# Reading a Nanobody Interface on Thiopurine S-Methyltransferase

Thiopurine S-methyltransferase is an enzyme that moves a methyl group onto sulfur-containing thiopurine compounds. The target here is the version from the bacterium Halochromatium salexigens, in a short chain that may be only one domain of the protein. The binder is a nanobody, a single antibody domain that usually grips its target with three loops, CDR1 to CDR3.

Target sequence: MGLYRAGKRESLPRDVRHLAKLLPDGVRSLLITLEYDQSRMKGPPFSVAEREVRTLFEPSFQVETLSVFDALAESPRFRARGLEALSERIYRLQRCARTP

Starting nanobody: DVQLQASGGGSVQAGGSLRLSCVASQNIDDEYVLGWYRQVPGSQRERVALIFEDAPFYAGSVEGRFTISRDNAKNSIYLQMNNLKPEDSAVYYCRAVLKKAYWGQGTQVTVSS

Here is the predicted structure of the unmutated complex.
Amino acid sequence: MGLYRAGKRESLPRDVRHLAKLLPDGVRSLLITLEYDQSRMKGPPFSVAEREVRTLFEPSFQVETLSVFDALAESPRFRARGLEALSERIYRLQRCARTP
Amino acid sequence: DVQLQASGGGSVQAGGSLRLSCVASQNIDDEYVLGWYRQVPGSQRERVALIFEDAPFYAGSVEGRFTISRDNAKNSIYLQMNNLKPEDSAVYYCRAVLKKAYWGQGTQVTVSS
């Protein structure tokens, strides 16, 4: 039972591997990400596309997209930086059972 | 569209408790991700607690002190806030998300030391 967000982009694969080692089989967590044009804004929070989430997490987790939400209108900091699109995504992650 | 009406904010001293309520204009079923967010002027709105089905999820800063719950019969979402700290002072917004996000109007929580 955790509420996670991406920290630094270059450490994300390591953070996912760390979570996969630590979490017991079957444990559920929520992951919240933003998706936007990373060339327009550096972060944090960093842009993580759904395809990236699935590539990183599906080796060890079941990934279910729970919501995709257009967050631009409610994000004055990001609008001020000139973003034309911003989505928030919420995923449920369930740690897969480890099989020899 | 879902309309959300937030209430229960107020002023308390540090260590005190408050219970926030949010009533939805329509039935909110288990497919919605429900939650509470908070915002201090000049800062981004931050996630405090989410609930999906019957499973709650908390930001680390409030875990153990805050409890999110839902009552489908009353179309309501709650946030019980215990052991409040001055850094918990903010406008609190409830949220319901399915294909679109619906927000309450906010309720002010002020915690004095």

Residues in both proteins are numbered sequentially along the chains shown, not by an antibody scheme. The target site is built mostly from β strands, with the chain's first residues (M1, G2, L3) alongside. It is a mixed surface: greasy side chains such as L30, I32, L66, F69 and I90 sit among basic R28 and R92 and acidic E64, E74 and E88.

Every structure and every verdict on binding below is computed, not measured. Whether any of these nanobodies really binds is unknown. Each variant is built on the template, meaning the best-ranked design so far, and replaces it only if it is predicted to be better.

## 1. A to E at position 55

Position 55 is in CDR2. In the starting design, the model cannot place A55 against the target with any confidence, so there are no reliable contacts to describe. The mutation swaps a small, neutral side chain for a longer, negatively charged one.

Benchmarked against the template, the A55E variant is predicted to rank higher for binding, and it becomes the new template. E55 now lies against target R28 and forms salt bridges with R28 and R92. Opposite charges meeting is the likely reason.

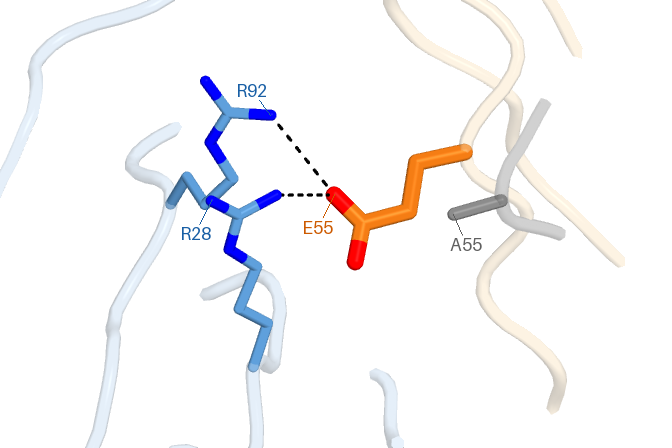
Close-up of A55E, with the old side chain in gray, the new one in orange and target residues R28 and R92 in blue. Only one of the repeated predictions is pictured each time, with dashes for its possible hydrogen bonds; the discussion ignores those that don't recur across predictions.

## 2. P to L at position 56

Next door in CDR2, P56 makes only a slight contact with target M1. The mutation replaces a rigid proline with a larger, more flexible leucine.

This variant is predicted to bind the target far less tightly than the template, which stays in place. The model finds no reliable placement for it, so no new contacts can be read. Proline restricts the backbone, so losing it may disturb the loop, but the contacts cannot confirm that.

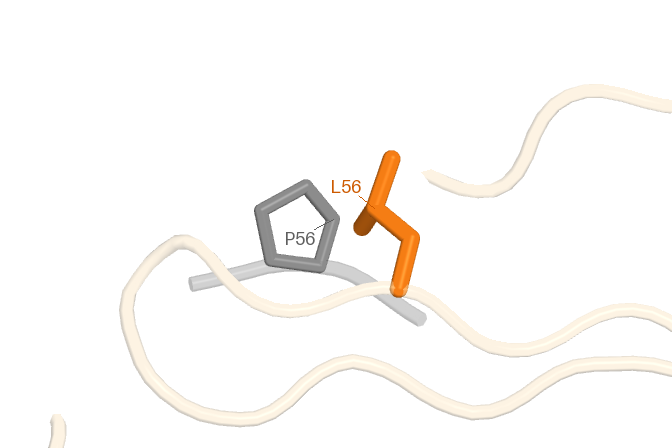
Close-up of P56L, where no target residue is close enough to be drawn.

## 3. E to Y at position 55, with R to L at position 95

E55 pairs with target R28 and R92. R95, in CDR3, rests on target F69 and forms a salt bridge with E88. Both mutations remove a charge.

Applied to the template, the pair is predicted to disfavor binding, and the template is kept. The variant has no trustworthy pose. Losing charged partners on both loops is a plausible cause, though the two effects cannot be separated.

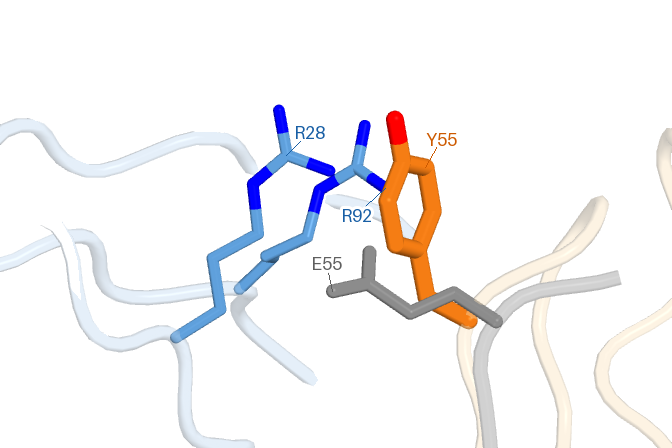
Close-up of E55Y, with the variant laid onto the earlier design's pose beside target residues R28 and R92.

## 4. F to L at position 57, with Y to N at position 58

F57 is a broad CDR2 contact, lying across target M1, L3, R28, S29 and L30. Its neighbor Y58 only grazes M1, G2 and L3. Both mutations replace an aromatic ring with a smaller side chain.

Benchmarked against the template, the F57L, Y58N variant is predicted to rank lower for binding, so neither mutation is carried forward. Its placement is too uncertain to yield contacts. The loss of aromatic surface may matter, but the share of each mutation is unknown.

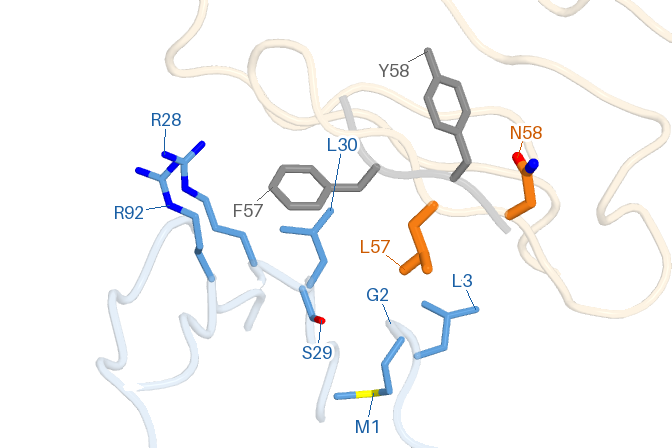
Close-up of F57L and Y58N near target residues M1, G2, L3, R28, S29, L30 and R92.

## 5. V to M at position 97

V97 is in CDR3 and packs against target F69. Methionine is also hydrophobic, but longer and more flexible.

This variant is predicted to bind the target far more tightly than the template, and it takes over that role. M97 keeps F69 and adds I90, while W103 of the binder now lies against target E74. The longer greasy side chain probably covers more of the hydrophobic surface.

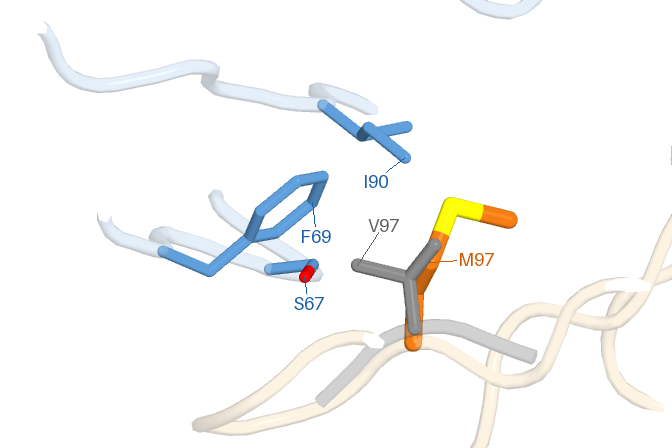
Close-up of V97M near target residues S67, F69 and I90.

## 6. R to K at position 95, with K to S at position 100

In the current template, R95 packs on target F69 and forms salt bridges with both E74 and E88. K100, also in CDR3, only skims F69. The first mutation keeps the positive charge; the second removes one.

Applied to the template, the pair is predicted to disfavor binding, and the template stays. The whole pose shifts. K95 has a hydrogen bond to S67 in place of its former contacts, and S100 lightly touches L66. Binder E31 gains a salt bridge with R28, but L50 loses L3 and L30. Lysine seems an imperfect stand-in for arginine here, though K100S may also contribute.

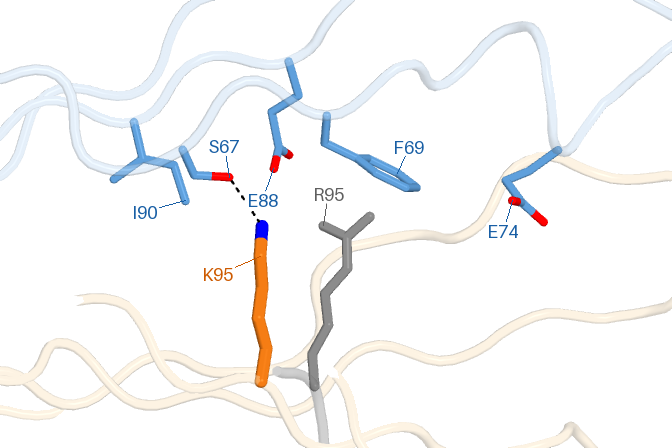
Close-up of R95K near target residues S67, F69, E74, E88 and I90.

## 7. F to Y at position 52, with K to N at position 99

F52, in CDR2, packs on target L66 and R92. K99, in CDR3, sits at the edge of V68 and F69. The mutations add a hydroxyl to one ring and replace a charged side chain with a shorter polar one.

Benchmarked against the template, the F52Y, K99N variant is predicted to rank higher for binding, and both mutations enter the template. The two positions keep the same target neighbors. The one listed gain is elsewhere: a backbone-to-backbone hydrogen bond between binder L98 and target V68. That may help, but neither mutation can be given the credit.

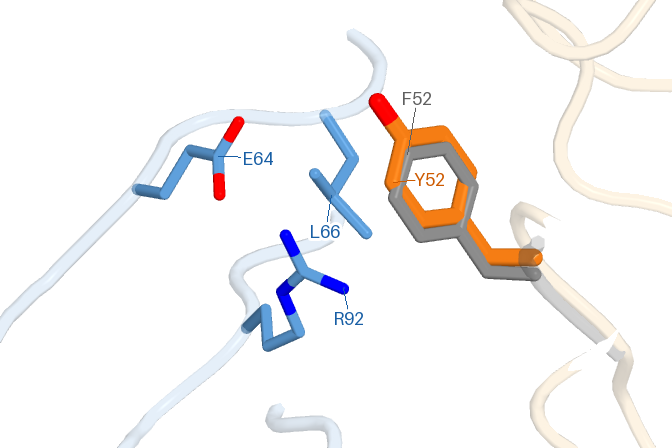
Close-up of F52Y near target residues E64, L66 and R92.

## 8. R to E at position 95, with L to A at position 98

R95 still packs on F69 and pairs with E74 and E88. L98 works through its backbone, which hydrogen-bonds to S67 and to the backbone of V68. One mutation reverses a charge; the other trims a side chain.

This variant is predicted to bind the target far less tightly than the template, which is retained. No dependable pose emerges. Placing a negative charge near two target glutamates would be expected to cause repulsion, although L98A could also play a part.

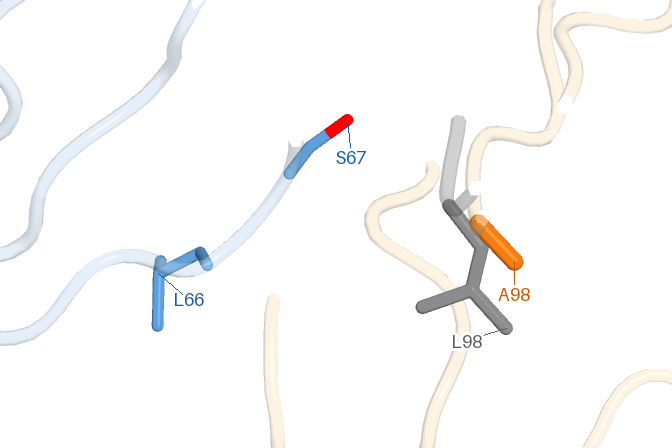
Close-up of L98A near target residues L66 and S67.

## 9. L to K at position 98

Here position 98 changes alone. The starting point is the same: L98 holds S67 and V68 through backbone hydrogen bonds. Lysine brings length and a positive charge.

Applied to the template, L98K is predicted to be about neutral for binding, so the template does not change. K98 keeps the backbone hydrogen bond to S67, but the one with V68 is no longer seen. Because the backbone makes the listed contacts, the side chain may be fairly free to vary.

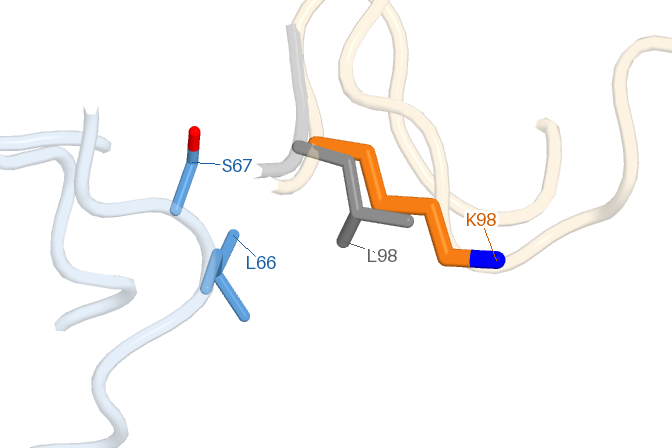
Close-up of L98K near target residues L66 and S67.

## 10. Y to N at position 52, with F to G at position 57

Y52 packs on target L66 and R92, while F57 spreads over M1, L3, R28, S29 and L30. The mutations remove both aromatic rings from CDR2.

Benchmarked against the template, the Y52N, F57G variant is predicted to rank far lower for binding, and it is set aside. The model gives no firm placement. Losing so much aromatic surface at once is a reasonable explanation, but the pair does not show which ring matters more.

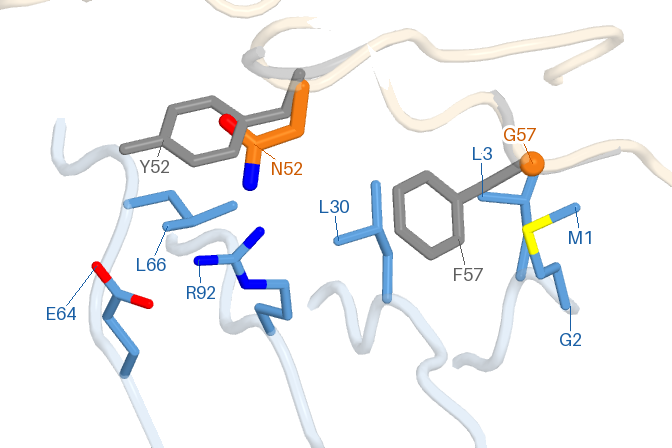
Close-up of F57G and Y52N, with the variant laid onto the earlier design's pose near target residues M1, G2, L3, L30, E64, L66 and R92.

## 11. L to V at position 50

L50 lies at the start of CDR2 and packs on target L3 and L30. Valine is hydrophobic too, but shorter.

This variant is predicted to bind the target far less tightly than the template, which remains as it was. Its pose is unreliable, so the lost contacts cannot be traced one by one. The shorter side chain may simply fill less of the space beside L3 and L30.

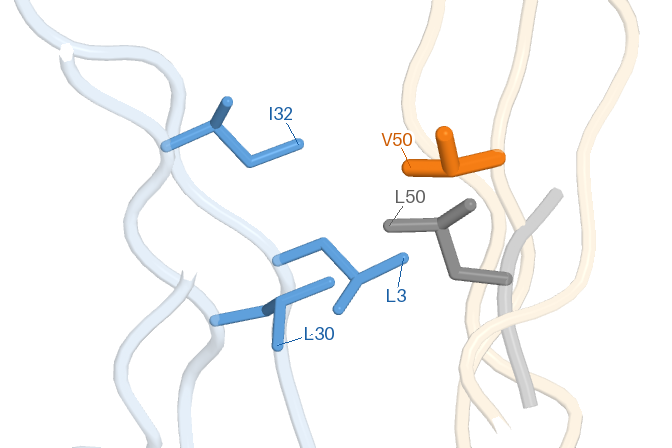
Close-up of L50V near target residues L3, L30 and I32.

## 12. E to T at position 55

E55 now touches target M1 and R28 and has salt bridges with R28 and R92. Threonine is shorter and uncharged, though still polar.

Applied to the template, E55T is predicted to disfavor binding, and E55 is kept. T55 retains a hydrogen bond to R28 but no salt bridge, and binder Y52 loses its packing on R92. With only this position changed, the missing negative charge is a likely cause.

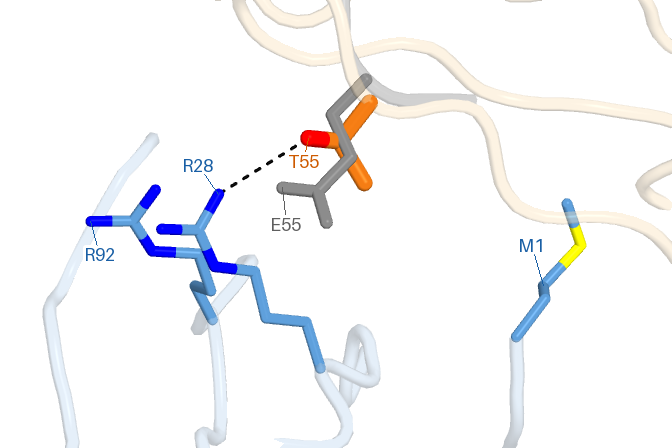
Close-up of E55T near target residues M1, R28 and R92.

## 13. D to S at position 29, with P to G at position 56

D29, in CDR1, has no lasting contact with the target. P56 brushes M1. The mutations remove a charge from one loop and give the other a more flexible residue.

Benchmarked against the template, the D29S, P56G variant is predicted to rank higher for binding, and both mutations are carried forward. S29 still has no steady contact, and G56 still only brushes M1. E55 even loses its salt bridge with R92, keeping the one with R28. The contacts do not explain the gain.

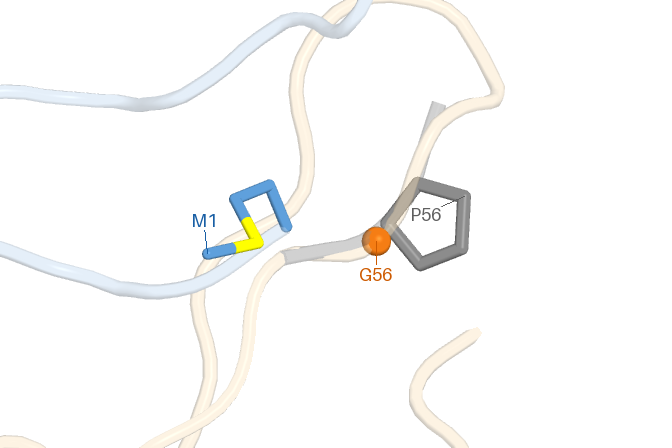
Close-up of P56G near target residue M1.

## 14. I to L at position 28

I28 is in CDR1 and has no steady contact with the target. Leucine is the same size and equally greasy, with a different branching pattern.

This variant is predicted to bind the target about as tightly as the template, which is left unchanged. L28 makes no steady contact either. A conservative swap away from the interface would be expected to matter little.

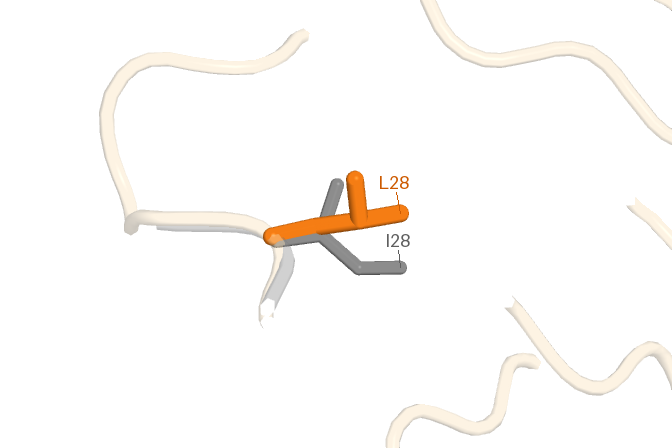
Close-up of I28L, where no target residue is close enough to be drawn.

## 15. L to H at position 98, with A to Y at position 101

L98 holds S67 and V68 through its backbone, and A101, also in CDR3, packs on F69. Both mutations introduce larger, ring-bearing side chains.

Applied to the template, the pair is predicted to be about neutral for binding, so it is not adopted. H98 keeps the backbone bonds and adds a side-chain hydrogen bond to the backbone of L66. Y101 packs on F69 and E74. Meanwhile, binder L50 and F57 both lose L3, so gains and losses may offset.

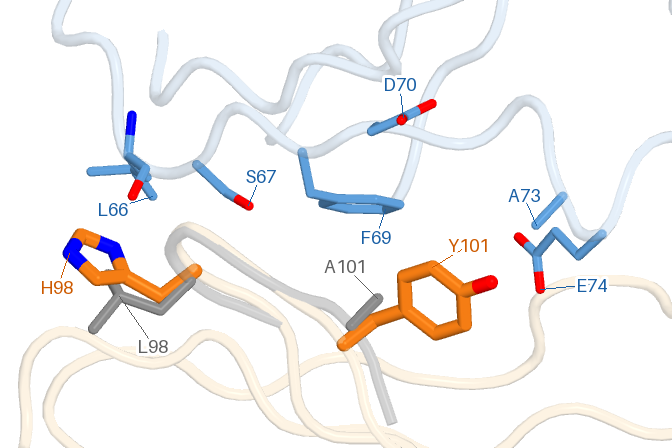
Close-up of L98H and A101Y near target residues L66, S67, F69, D70, A73 and E74.

## 16. E to F at position 55, with F to N at position 57

E55 packs on and pairs with R28, and F57 covers M1, L3, R28, S29 and L30. The mutations put an aromatic ring at 55 and remove the one at 57.

Benchmarked against the template, the E55F, F57N variant is predicted to rank lower for binding, and the template holds. F55 packs on R28, S29, L30 and R92, while N57 keeps only L30, including a side-chain hydrogen bond to its backbone. Salt bridges from binder R47 to E88 and from E53 to R92 disappear, though D54 gains one with R28. The new ring does not seem to make up for the combined losses.

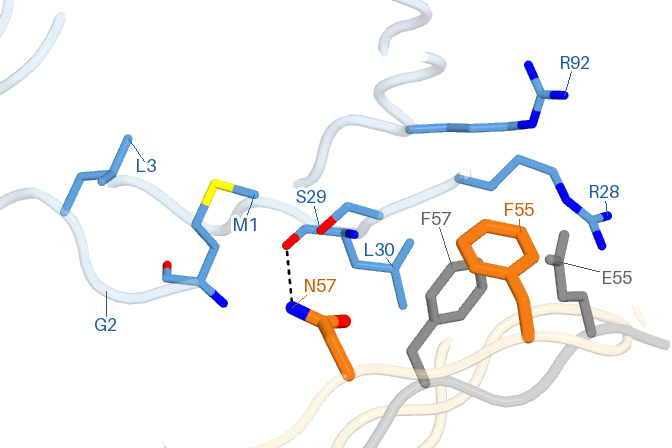
Close-up of F57N and E55F near target residues M1, G2, L3, R28, S29, L30 and R92.

## 17. V to W at position 33, with R to N at position 95

V33, in CDR1, packs on L66 and I90. R95 packs on F69 and pairs with E74 and E88. One mutation adds a great deal of bulk; the other removes a charge.

This variant is predicted to bind the target far less tightly than the template, which is kept. W33 reaches more of the target, touching L30, L66, S67, F69 and I90, but N95 has no steady contact. Y52 also loses L66 and R92, and E53 loses R92. More contact at one position evidently does not guarantee a better prediction; lost charge pairing may contribute.

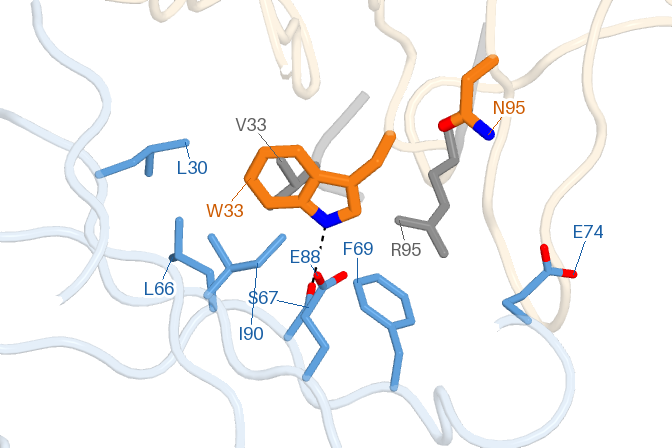
Close-up of V33W and R95N near target residues L30, L66, S67, F69, E74, E88 and I90.

## 18. E to N at position 31, with Y to F at position 52

E31, in CDR1, makes a light contact with L66. Y52 packs on L66 and R92. The mutations remove a charge and a hydroxyl.

Applied to the template, the pair is predicted to be about neutral for binding, and the template stands. N31 and F52 keep the same target neighbors as before. That suggests the ring at 52 matters more than its hydroxyl, unless the two mutations mask each other.

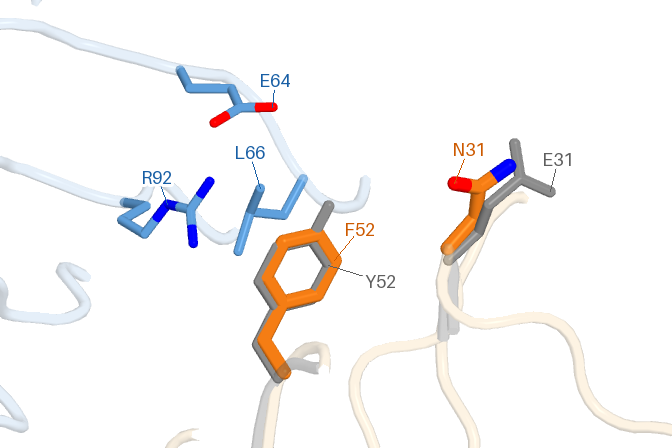
Close-up of Y52F and E31N near target residues E64, L66 and R92.

## The overall best design

The best-ranked design is the template from variant 13. It carries A55E, V97M, F52Y, K99N, D29S and P56G, and is predicted to bind far better than the starting nanobody, with a confidently modelled interface.

Final nanobody: DVQLQASGGGSVQAGGSLRLSCVASQNISDEYVLGWYRQVPGSQRERVALIYEDEGFYAGSVEGRFTISRDNAKNSIYLQMNNLKPEDSAVYYCRAMLNKAYWGQGTQVTVSS

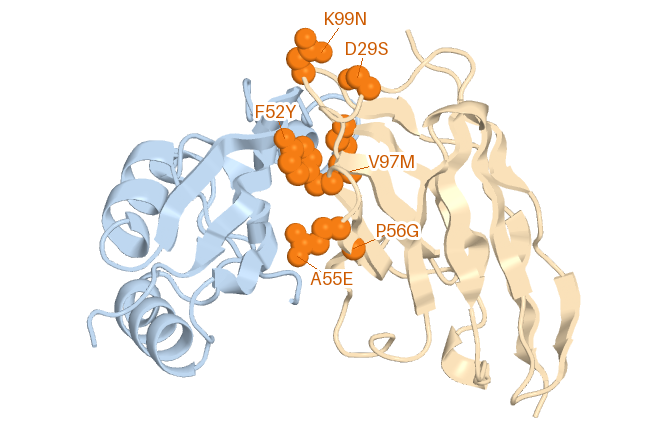
The whole final complex, with the target in pale blue, the binder in pale orange and the side chains that differ from the start shown as orange spheres.

## What this target wants from a binder

The predictions favor a binder that matches both the greasy and the charged parts of this surface. In CDR2, they favor leucine at 50, against L3, L30 and I32; even valine is predicted to be much worse. An aromatic residue suits 52, where tyrosine and phenylalanine look similar. Phenylalanine at 57 covers the most target residues, and every variant that replaces it ranks lower, though always alongside another mutation.

Charge placement matters too. Glutamate at 55 faces R28, and the threonine variant supports keeping it. E53 also pairs with R92. On the opposite side of the charge balance, R95 meets E74 and E88, and R47 meets E88. Replacing R95 with leucine, lysine, glutamate or asparagine coincides with a worse prediction each time, but never in isolation.

In CDR3, a long, flexible hydrophobic residue at 97 is favored against F69 and I90. Position 98 contributes through its backbone, so its side chain appears more tolerant: lysine alone is about neutral.

The predictions advise against shortening L50, stripping aromatic surface from CDR2, or removing the charges at 55 and 95. They also advise against leucine at 56, whereas glycine is accepted there together with D29S. Finally, extra bulk is not a goal in itself: tryptophan at 33 gains contacts, yet its variant, which also lacks R95, is predicted to be far worse.